Designing a nanobody against a bacterial peroxiredoxin

The target is a bacterial thioredoxin-dependent peroxiredoxin, an enzyme that reduces peroxides.

Target sequence: MEGKKAPTFTTIDQHGNQVSLADLQGKQVLLYFYPKDMTSGCTVEANGFEDLYDKFKKMNTEILAVSRDSQTSHQKFCEKEGLTFPILVDEDGSITETYGVWKEKSMYGKKYMGISRESFLIDESGVIIKHWDTVKPANHPQEVLDYLKELK

Starting nanobody: QVQLVESGGGLVQAGDSLRLSCAASGLTFDEVALGWFRQAPGREREFVASIADYGYIMYGTDSVKGRFAISRDNAKNTMYLQMNSLKPEDTAVYYCAAEEELRPGVYVVYWGQGTQVTVSS

The predicted pose of the binder on its target:
Amino acid sequence: MEGKKAPTFTTIDQHGNQVSLADLQGKQVLLYFYPKDMTSGCTVEANGFEDLYDKFKKMNTEILAVSRDSQTSHQKFCEKEGLTFPILVDEDGSITETYGVWKEKSMYGKKYMGISRESFLIDESGVIIKHWDTVKPANHPQEVLDYLKELK
Amino acid sequence: QVQLVESGGGLVQAGDSLRLSCAASGLTFDEVALGWFRQAPGREREFVASIADYGYIMYGTDSVKGRFAISRDNAKNTMYLQMNSLKPEDTAVYYCAAEEELRPGVYVVYWGQGTQVTVSS
Repeated sequence: MEGKKAPTFTTIDQHGNQVSLADLQGKQVLLYFYPKDMTSGCTVEANGFEDLYDKFKKMNTEILAVSRDSQTSHQKFCEKEGLTFPILVDEDGSITETYGVWKEKSMYGKKYMGISRESFLIDESGVIIKHWDTVKPANHPQEVLDYLKELK
Repeated sequence: QVQLVESGGGLVQAGDSLRLSCAASGLTFDEVALGWFRQAPGREREFVASIADYGYIMYGTDSVKGRFAISRDNAKNTMYLQMNSLKPEDTAVYYCAAEEELRPGVYVVYWGQGTQVTVSS
């Protein structure tokens, strides 16, 4: 997907505020996908982005997170962890499917579907300039920040 | 060194409940799929239940579904199996397991030593 225009979407965040990717032109966007609210890896990743959020904002970069959990679940996750960036609702799965992150997984040889932990950096004109298709939760927020610094 | 240690087995009567625990060390607990298997005398080891790193759950048979509940507590590096309405046919050695993906498409499964569950009629 690198070099392609990011598929647009409109949804709500954890507070019910409307968020549209098209309205964020003029800013860079770090769009990241995670499997499920309240889990250890997802919590570590979200806290890492929150810890660095002021630095991302200084680099004209918004953070958007996506899972298939409900608005109520996102709200509880944000309240518990003190998260301030938008966490987007994708209960119908349209965003996760359009971005190709709703993938087959395996557990003891048995197949099931889940969200792959992946991230997309979208430039000010809406073009995907970097795709991380294999994310380690603890390292990733700093990895993204370092990448943004190299672009300067 | 990966270690999985089961506890909570024992002798109970039909209709009773038991809760099994599996304490894990030597792995990144929140990144592995966890599972319970059982082996009755003279039978092959059978799949009982599993729980993905993010919490998706599968059960082995309809007779287990609705009576057993798998869960994980990542803060304590511990997995549980709540077994309700136990039947003599549930008598087996119960093993906990952890599945780690070493690299794309390459998996290793670690096993506990097992805990005996005996259900008398």

The site comprises the target's strands and connecting loop from K105 to M113, and a neighbouring patch including P35, K36, T39, S40, C42 and R117. Numbering is sequential along each chain, with no antibody scheme. All structures and binding outcomes here are computer predictions, not measurements. Every replacement is in the binder, and each design is compared with the baseline, the best design so far.

Problem: Might the A52S, Y107K design be expected to bind more poorly than the starting nanobody?

Solution: No; it should bind better, and becomes the baseline. In CDR3, Y107 only grazes the target's S106, whereas K107 hydrogen-bonds to both its side chain and backbone. In CDR2, S52 keeps alanine's contact with target M107 but loses Y112. The new bonds may explain the gain, though neither replacement is tested alone.

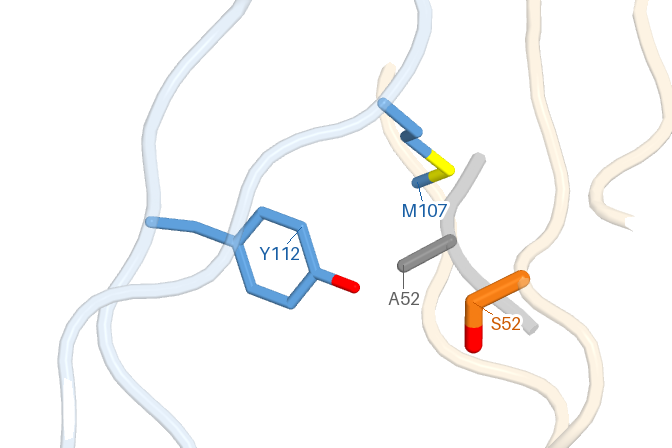
A52S beside target M107 and Y112, with the old side chain gray, the new one orange and target residues blue. Here and below, any dashes link polar atoms that lie close in one sampled model; the description keeps to bonds found in a majority of the models.

Problem: Do G55E and K107Y make a weaker binder?

Solution: Not weaker, just equivalent in the prediction, so the baseline stays. Tyrosine gives up the bonds to target S106, and binder E99 loses contact with target M107. However, E55 in CDR2 rests against target T39, which glycine does not steadily reach, and binder Y54 gains a hydrogen bond to target Y112. Gains and losses may cancel.

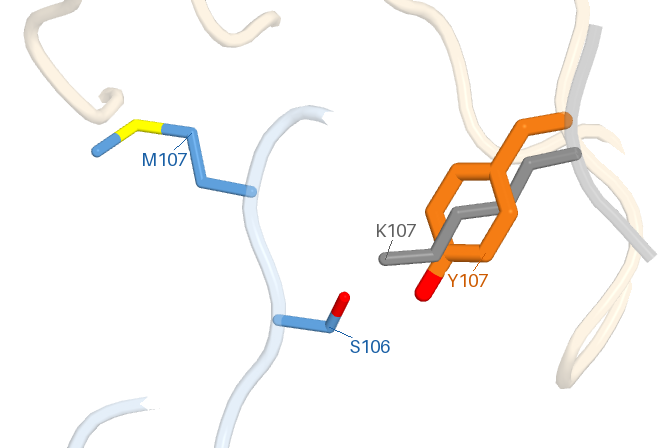
K107Y with target S106 and M107.

Problem: Should I prioritize S52G with Y54L?

Solution: No; predicted binding falls. G52 scarcely reaches target M107, against which serine packs. L54 still meets target P35, but tyrosine's backbone hydrogen bond to target T39 is gone. Both smaller side chains plausibly leave CDR2 less well seated.

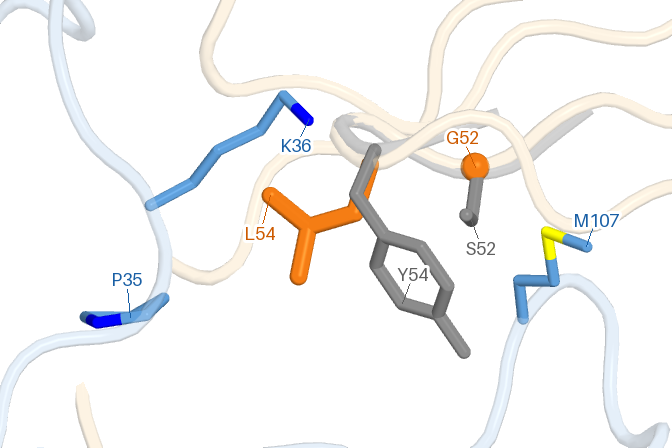
Y54L and S52G with target P35, K36 and M107, the old binder overlaid on the new pose.

Problem: Is the G35W, V109W design better, worse or the same?

Solution: Far worse in the prediction, with no reliable bound arrangement. In the baseline, the backbone of G35 in CDR1 hydrogen-bonds to target Y108, and V109 in CDR3 lies against the same residue. Two tryptophans probably crowd the space this tyrosine occupies.

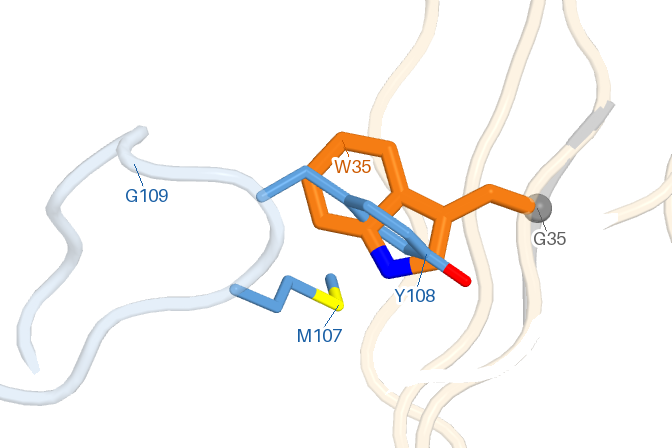
G35W with target M107, Y108 and G109, the variant overlaid on the earlier pose.

Problem: Might G55A with Y56L be expected to bind more poorly?

Solution: Yes, poorer binding is expected. A55 only brushes target T39, L56 in CDR2 keeps tyrosine's contact with target Y112, and binder Y54 gains a hydrogen bond to Y112. The contacts do not explain the decline, although leucine may suit that aromatic neighbour less well than a flat ring.

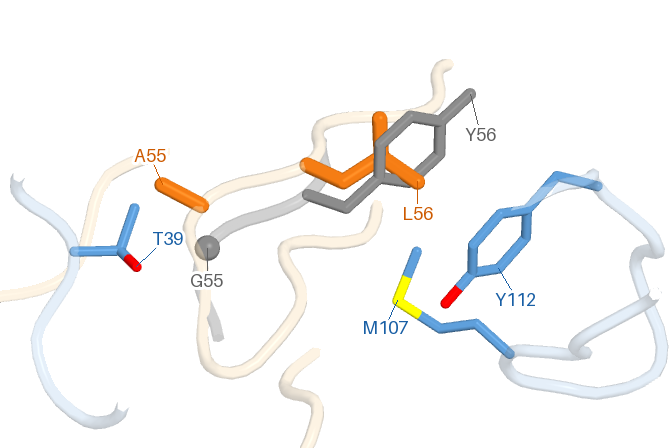
Y56L and G55A with target T39, M107 and Y112.

Problem: Do G35R and S50K weaken the binder?

Solution: Yes, it is predicted to be far weaker, and the complex cannot be modelled with confidence. G35 bonds to target Y108 through its backbone, while S50 in CDR2 sits against target M107 and Y108. Long, charged side chains probably fit badly into this close, largely nonpolar space.

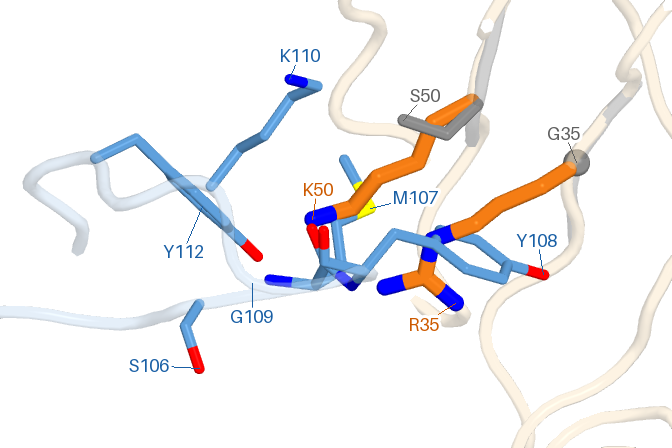
S50K and G35R with target S106 to K110 and Y112, the variant overlaid on the earlier pose.

Problem: Should I prioritize M58L with K107F?

Solution: There is no particular reason to; predicted binding is about unchanged, and the baseline stays. In CDR2, L58 keeps methionine's contact with target M107 and trades K110 for Y112. F107 loses the bonds to target S106, and binder E99 again leaves target M107. Either those bonds matter little or leucine compensates.

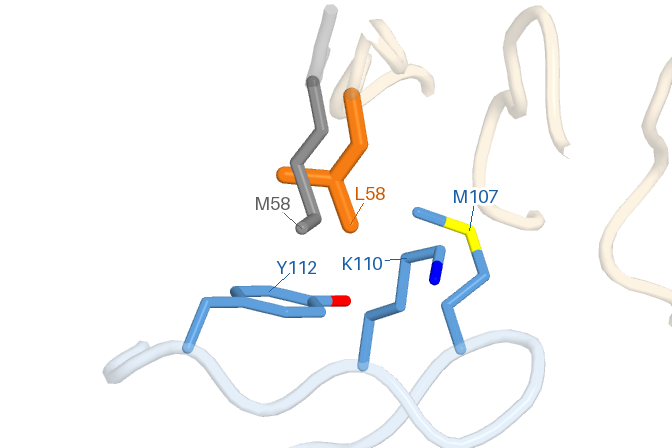
M58L with target M107, K110 and Y112.

Problem: How does Y54V with K107H compare with the baseline?

Solution: It is predicted to bind worse. V54 still touches target P35 but lacks the backbone bond to T39, and H107 has no lasting contact in place of lysine's bonds to target S106. Since other designs lose K107 without a net cost, the missing tyrosine is the likelier cause.

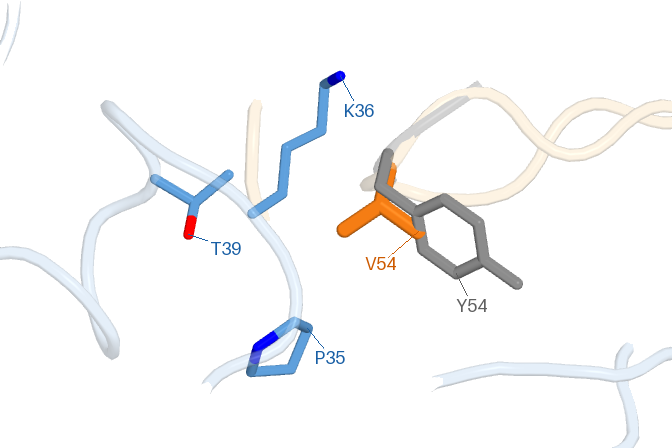
Y54V with target P35, K36 and T39, the old binder overlaid on the new pose.

Problem: Might M58F with A97Y be expected to bind more poorly?

Solution: Yes, far poorer binding is expected, and no dependable pose emerges. A97 in CDR3 nestles against target Y108 and bonds to it through the backbone, while M58 lies against target M107 and K110. A rigid aromatic ring could be too bulky at either position.

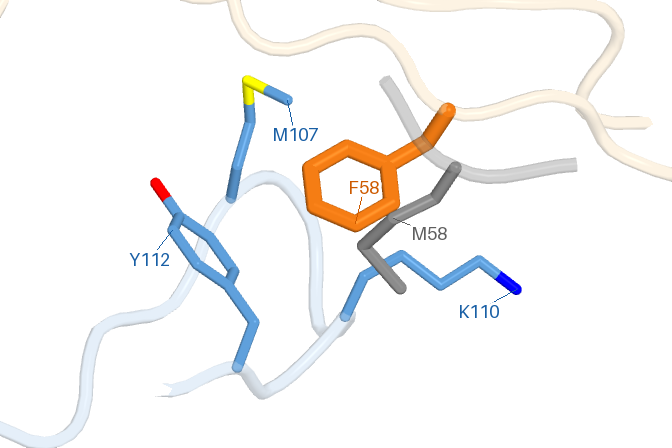
M58F with target M107, K110 and Y112.

Problem: Do K107R and V109S make a weaker binder?

Solution: Yes, a weaker one is predicted. R107 retains the positive charge but hardly reaches target S106, and binder E99 loses target M107. S109 gives up valine's contact with target Y108. Losing this nonpolar cover for the tyrosine ring plausibly contributes.

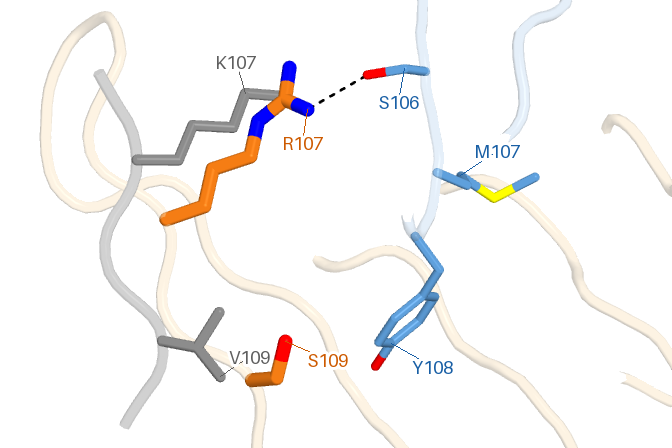
K107R and V109S with target S106, M107 and Y108.

Problem: Should I prioritize A33M with E99V?

Solution: No; predicted binding falls sharply, leaving no trustworthy pose. A33 in CDR1 touches target M107 and makes a backbone bond to Y108. E99 in CDR3 packs against both and hydrogen-bonds to the backbone of Y108. Valine cannot supply that side-chain bond, and methionine may overfill alanine's place.

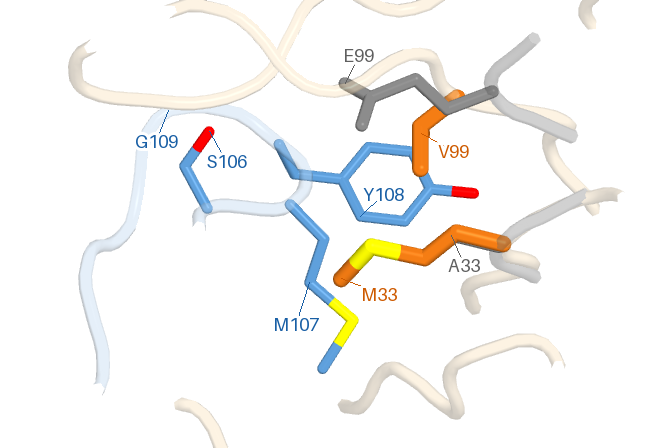
E99V and A33M with target S106 to G109, the variant overlaid on the earlier pose.

Problem: Is M58L with E99F better, worse or the same?

Solution: Far worse by prediction, again without a credible complex. L58 has already been accommodated beside target M107, so suspicion falls on E99F. Phenylalanine adds bulk and, like valine, cannot replace glutamate's hydrogen bond to the backbone of target Y108.

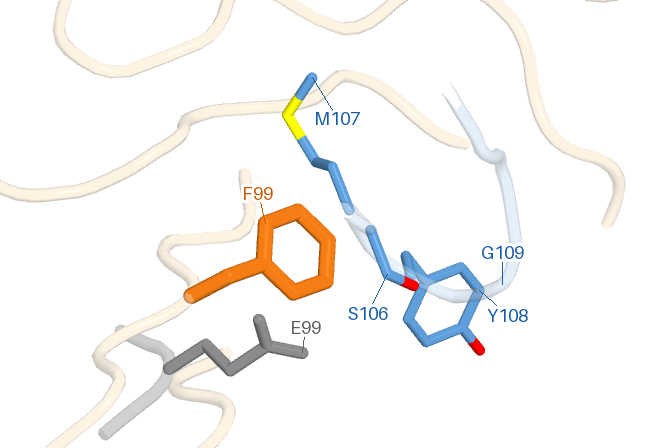
E99F with target S106 to G109.

Problem: Might L34W with G55L be expected to bind more poorly?

Solution: No; it should bind better, and is the new baseline. W34 in CDR1, like leucine, only skims target Y108. L55 packs against target T39, where glycine offers no steady contact. Binder Y54 also gains packing with T39 and hydrogen bonds to target K105 and Y112. The contacts point toward CDR2, but W34 could help indirectly.

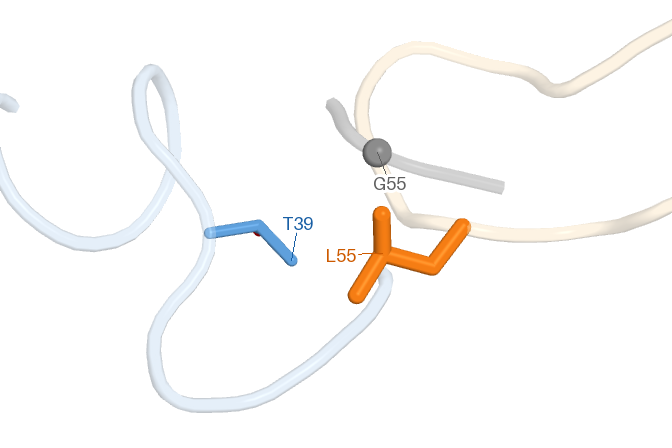
G55L with target T39.

Problem: Do Y54E and A97I weaken the binder?

Solution: Yes, weaker binding is predicted. E54 keeps target P35 and forms a salt bridge with K105, but loses tyrosine's contacts with T39 and Y112. I97 retains alanine's interactions with target Y108, yet binder F37 loses Y108, binder Y56 loses M107 and binder M58 loses Y112. One charge pair apparently cannot repay so much lost packing.

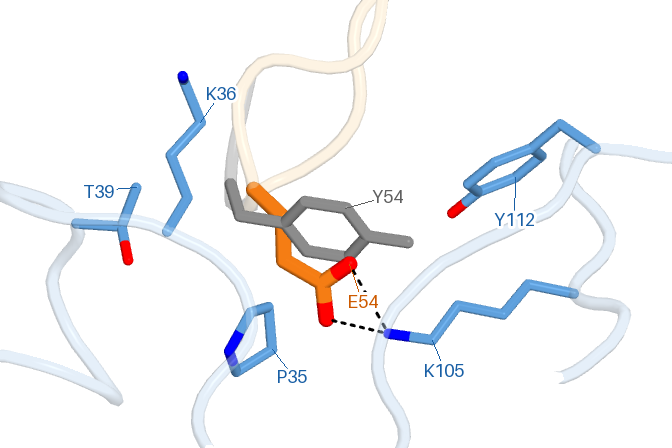
Y54E with target P35, K36, T39, K105 and Y112.

Problem: Should I prioritize S50F with L55Q?

Solution: No; predicted binding drops. Q55 still meets target T39, and F50 adds target K110 and Y112 to serine's contacts with M107 and Y108. However, binder Y56 and M58 both lose target M107, and binder A98 loses a backbone bond to target Y108. The large ring may gain its contacts by displacing its neighbours.

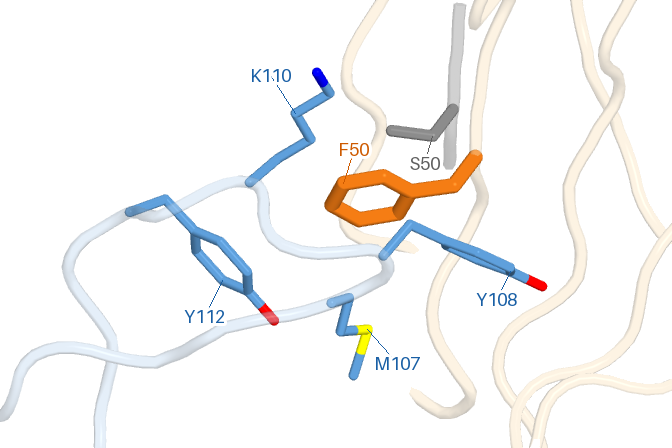
S50F with target M107, Y108, K110 and Y112.

Problem: How does D53N with Y56H compare with the baseline?

Solution: It is predicted to bind better and takes over as the baseline. In CDR2, N53 removes a negative charge and, like aspartate, only grazes target T39. H56 keeps a ring against target Y112 but loses M107. Binder Y54 gives up target K105 and its bond to Y112, instead touching C42 and hydrogen-bonding to R117. This rearrangement may help, though the contacts give no clear cause.

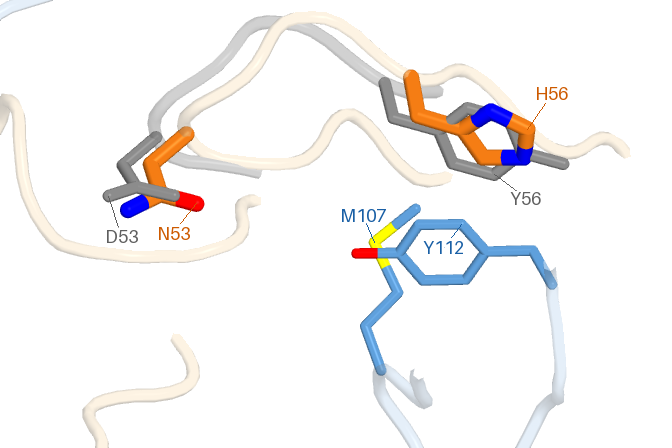
Y56H and D53N with target M107 and Y112.

Problem: Might S50A with M58L be expected to bind more poorly?

Solution: No; it should bind better, and both replacements enter the baseline. The contacts stay the same: A50 meets target M107 and Y108, and L58 meets target M107, K110 and Y112. They do not explain the gain, but alanine may spare the cost of burying a hydroxyl, and leucine has less flexibility to lose than methionine.

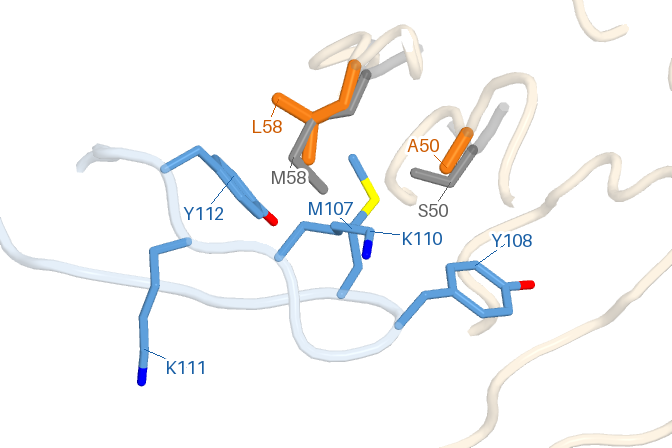
M58L and S50A with target M107, Y108 and K110 to Y112.

Problem: Do H56L and L58W make a weaker binder?

Solution: Yes, a far weaker one is predicted, with no convincing pose. The design removes histidine's ring from target Y112 and puts tryptophan where leucine fits against target M107, K110 and Y112. L56 has previously kept a pose, albeit in a poorer design, so crowding by W58 is the likelier cause of the collapse.

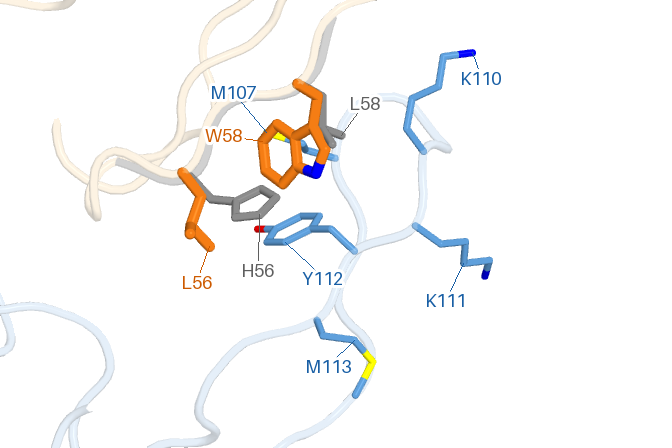
L58W and H56L with target M107 and K110 to M113, the variant overlaid on the earlier pose.

The best design carries L34W, S50A, A52S, D53N, G55L, Y56H, M58L and Y107K. It is predicted to bind far better than the starting nanobody, with a confidently modelled interface.

Final sequence: QVQLVESGGGLVQAGDSLRLSCAASGLTFDEVAWGWFRQAPGREREFVAAISNYLHILYGTDSVKGRFAISRDNAKNTMYLQMNSLKPEDTAVYYCAAEEELRPGVKVVYWGQGTQVTVSS

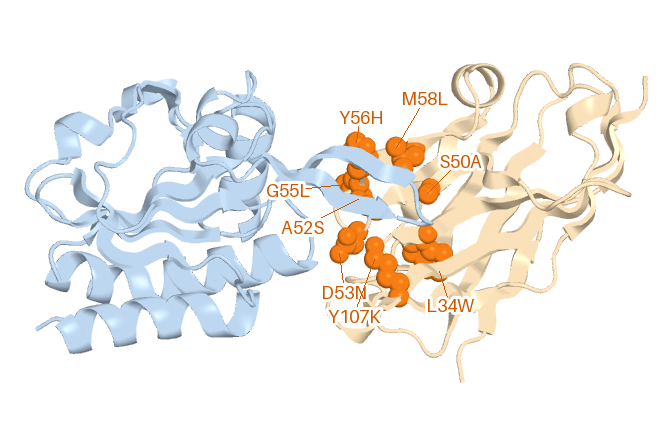
The final complex, with the target pale blue, the binder pale orange and side chains that differ from the start as orange spheres.

The predictions favor a close fit around target M107 and Y108. That means small residues at binder positions 33, 35, 50 and 97, F37 and V109 against the tyrosine, and E99 bonding to its backbone. Along target K110 and Y112, they favor leucine at binder position 58 and a ring such as histidine at 56, with framework F47 against K110.

At the neighbouring patch, the favored binder keeps Y54 against target P35, K36, T39 and C42, has L55 on target T39, and retains the untested D30 bond to target S40. Binder K107 bonds to target S106, though designs without it can break even.

Because replacements come in pairs, individual preferences remain inferences. The predictions argue against bulky or long charged side chains at the small positions around target Y108, aromatic rings at binder position 58, nonpolar substitutes for binder E99, and smaller residues in place of binder Y54.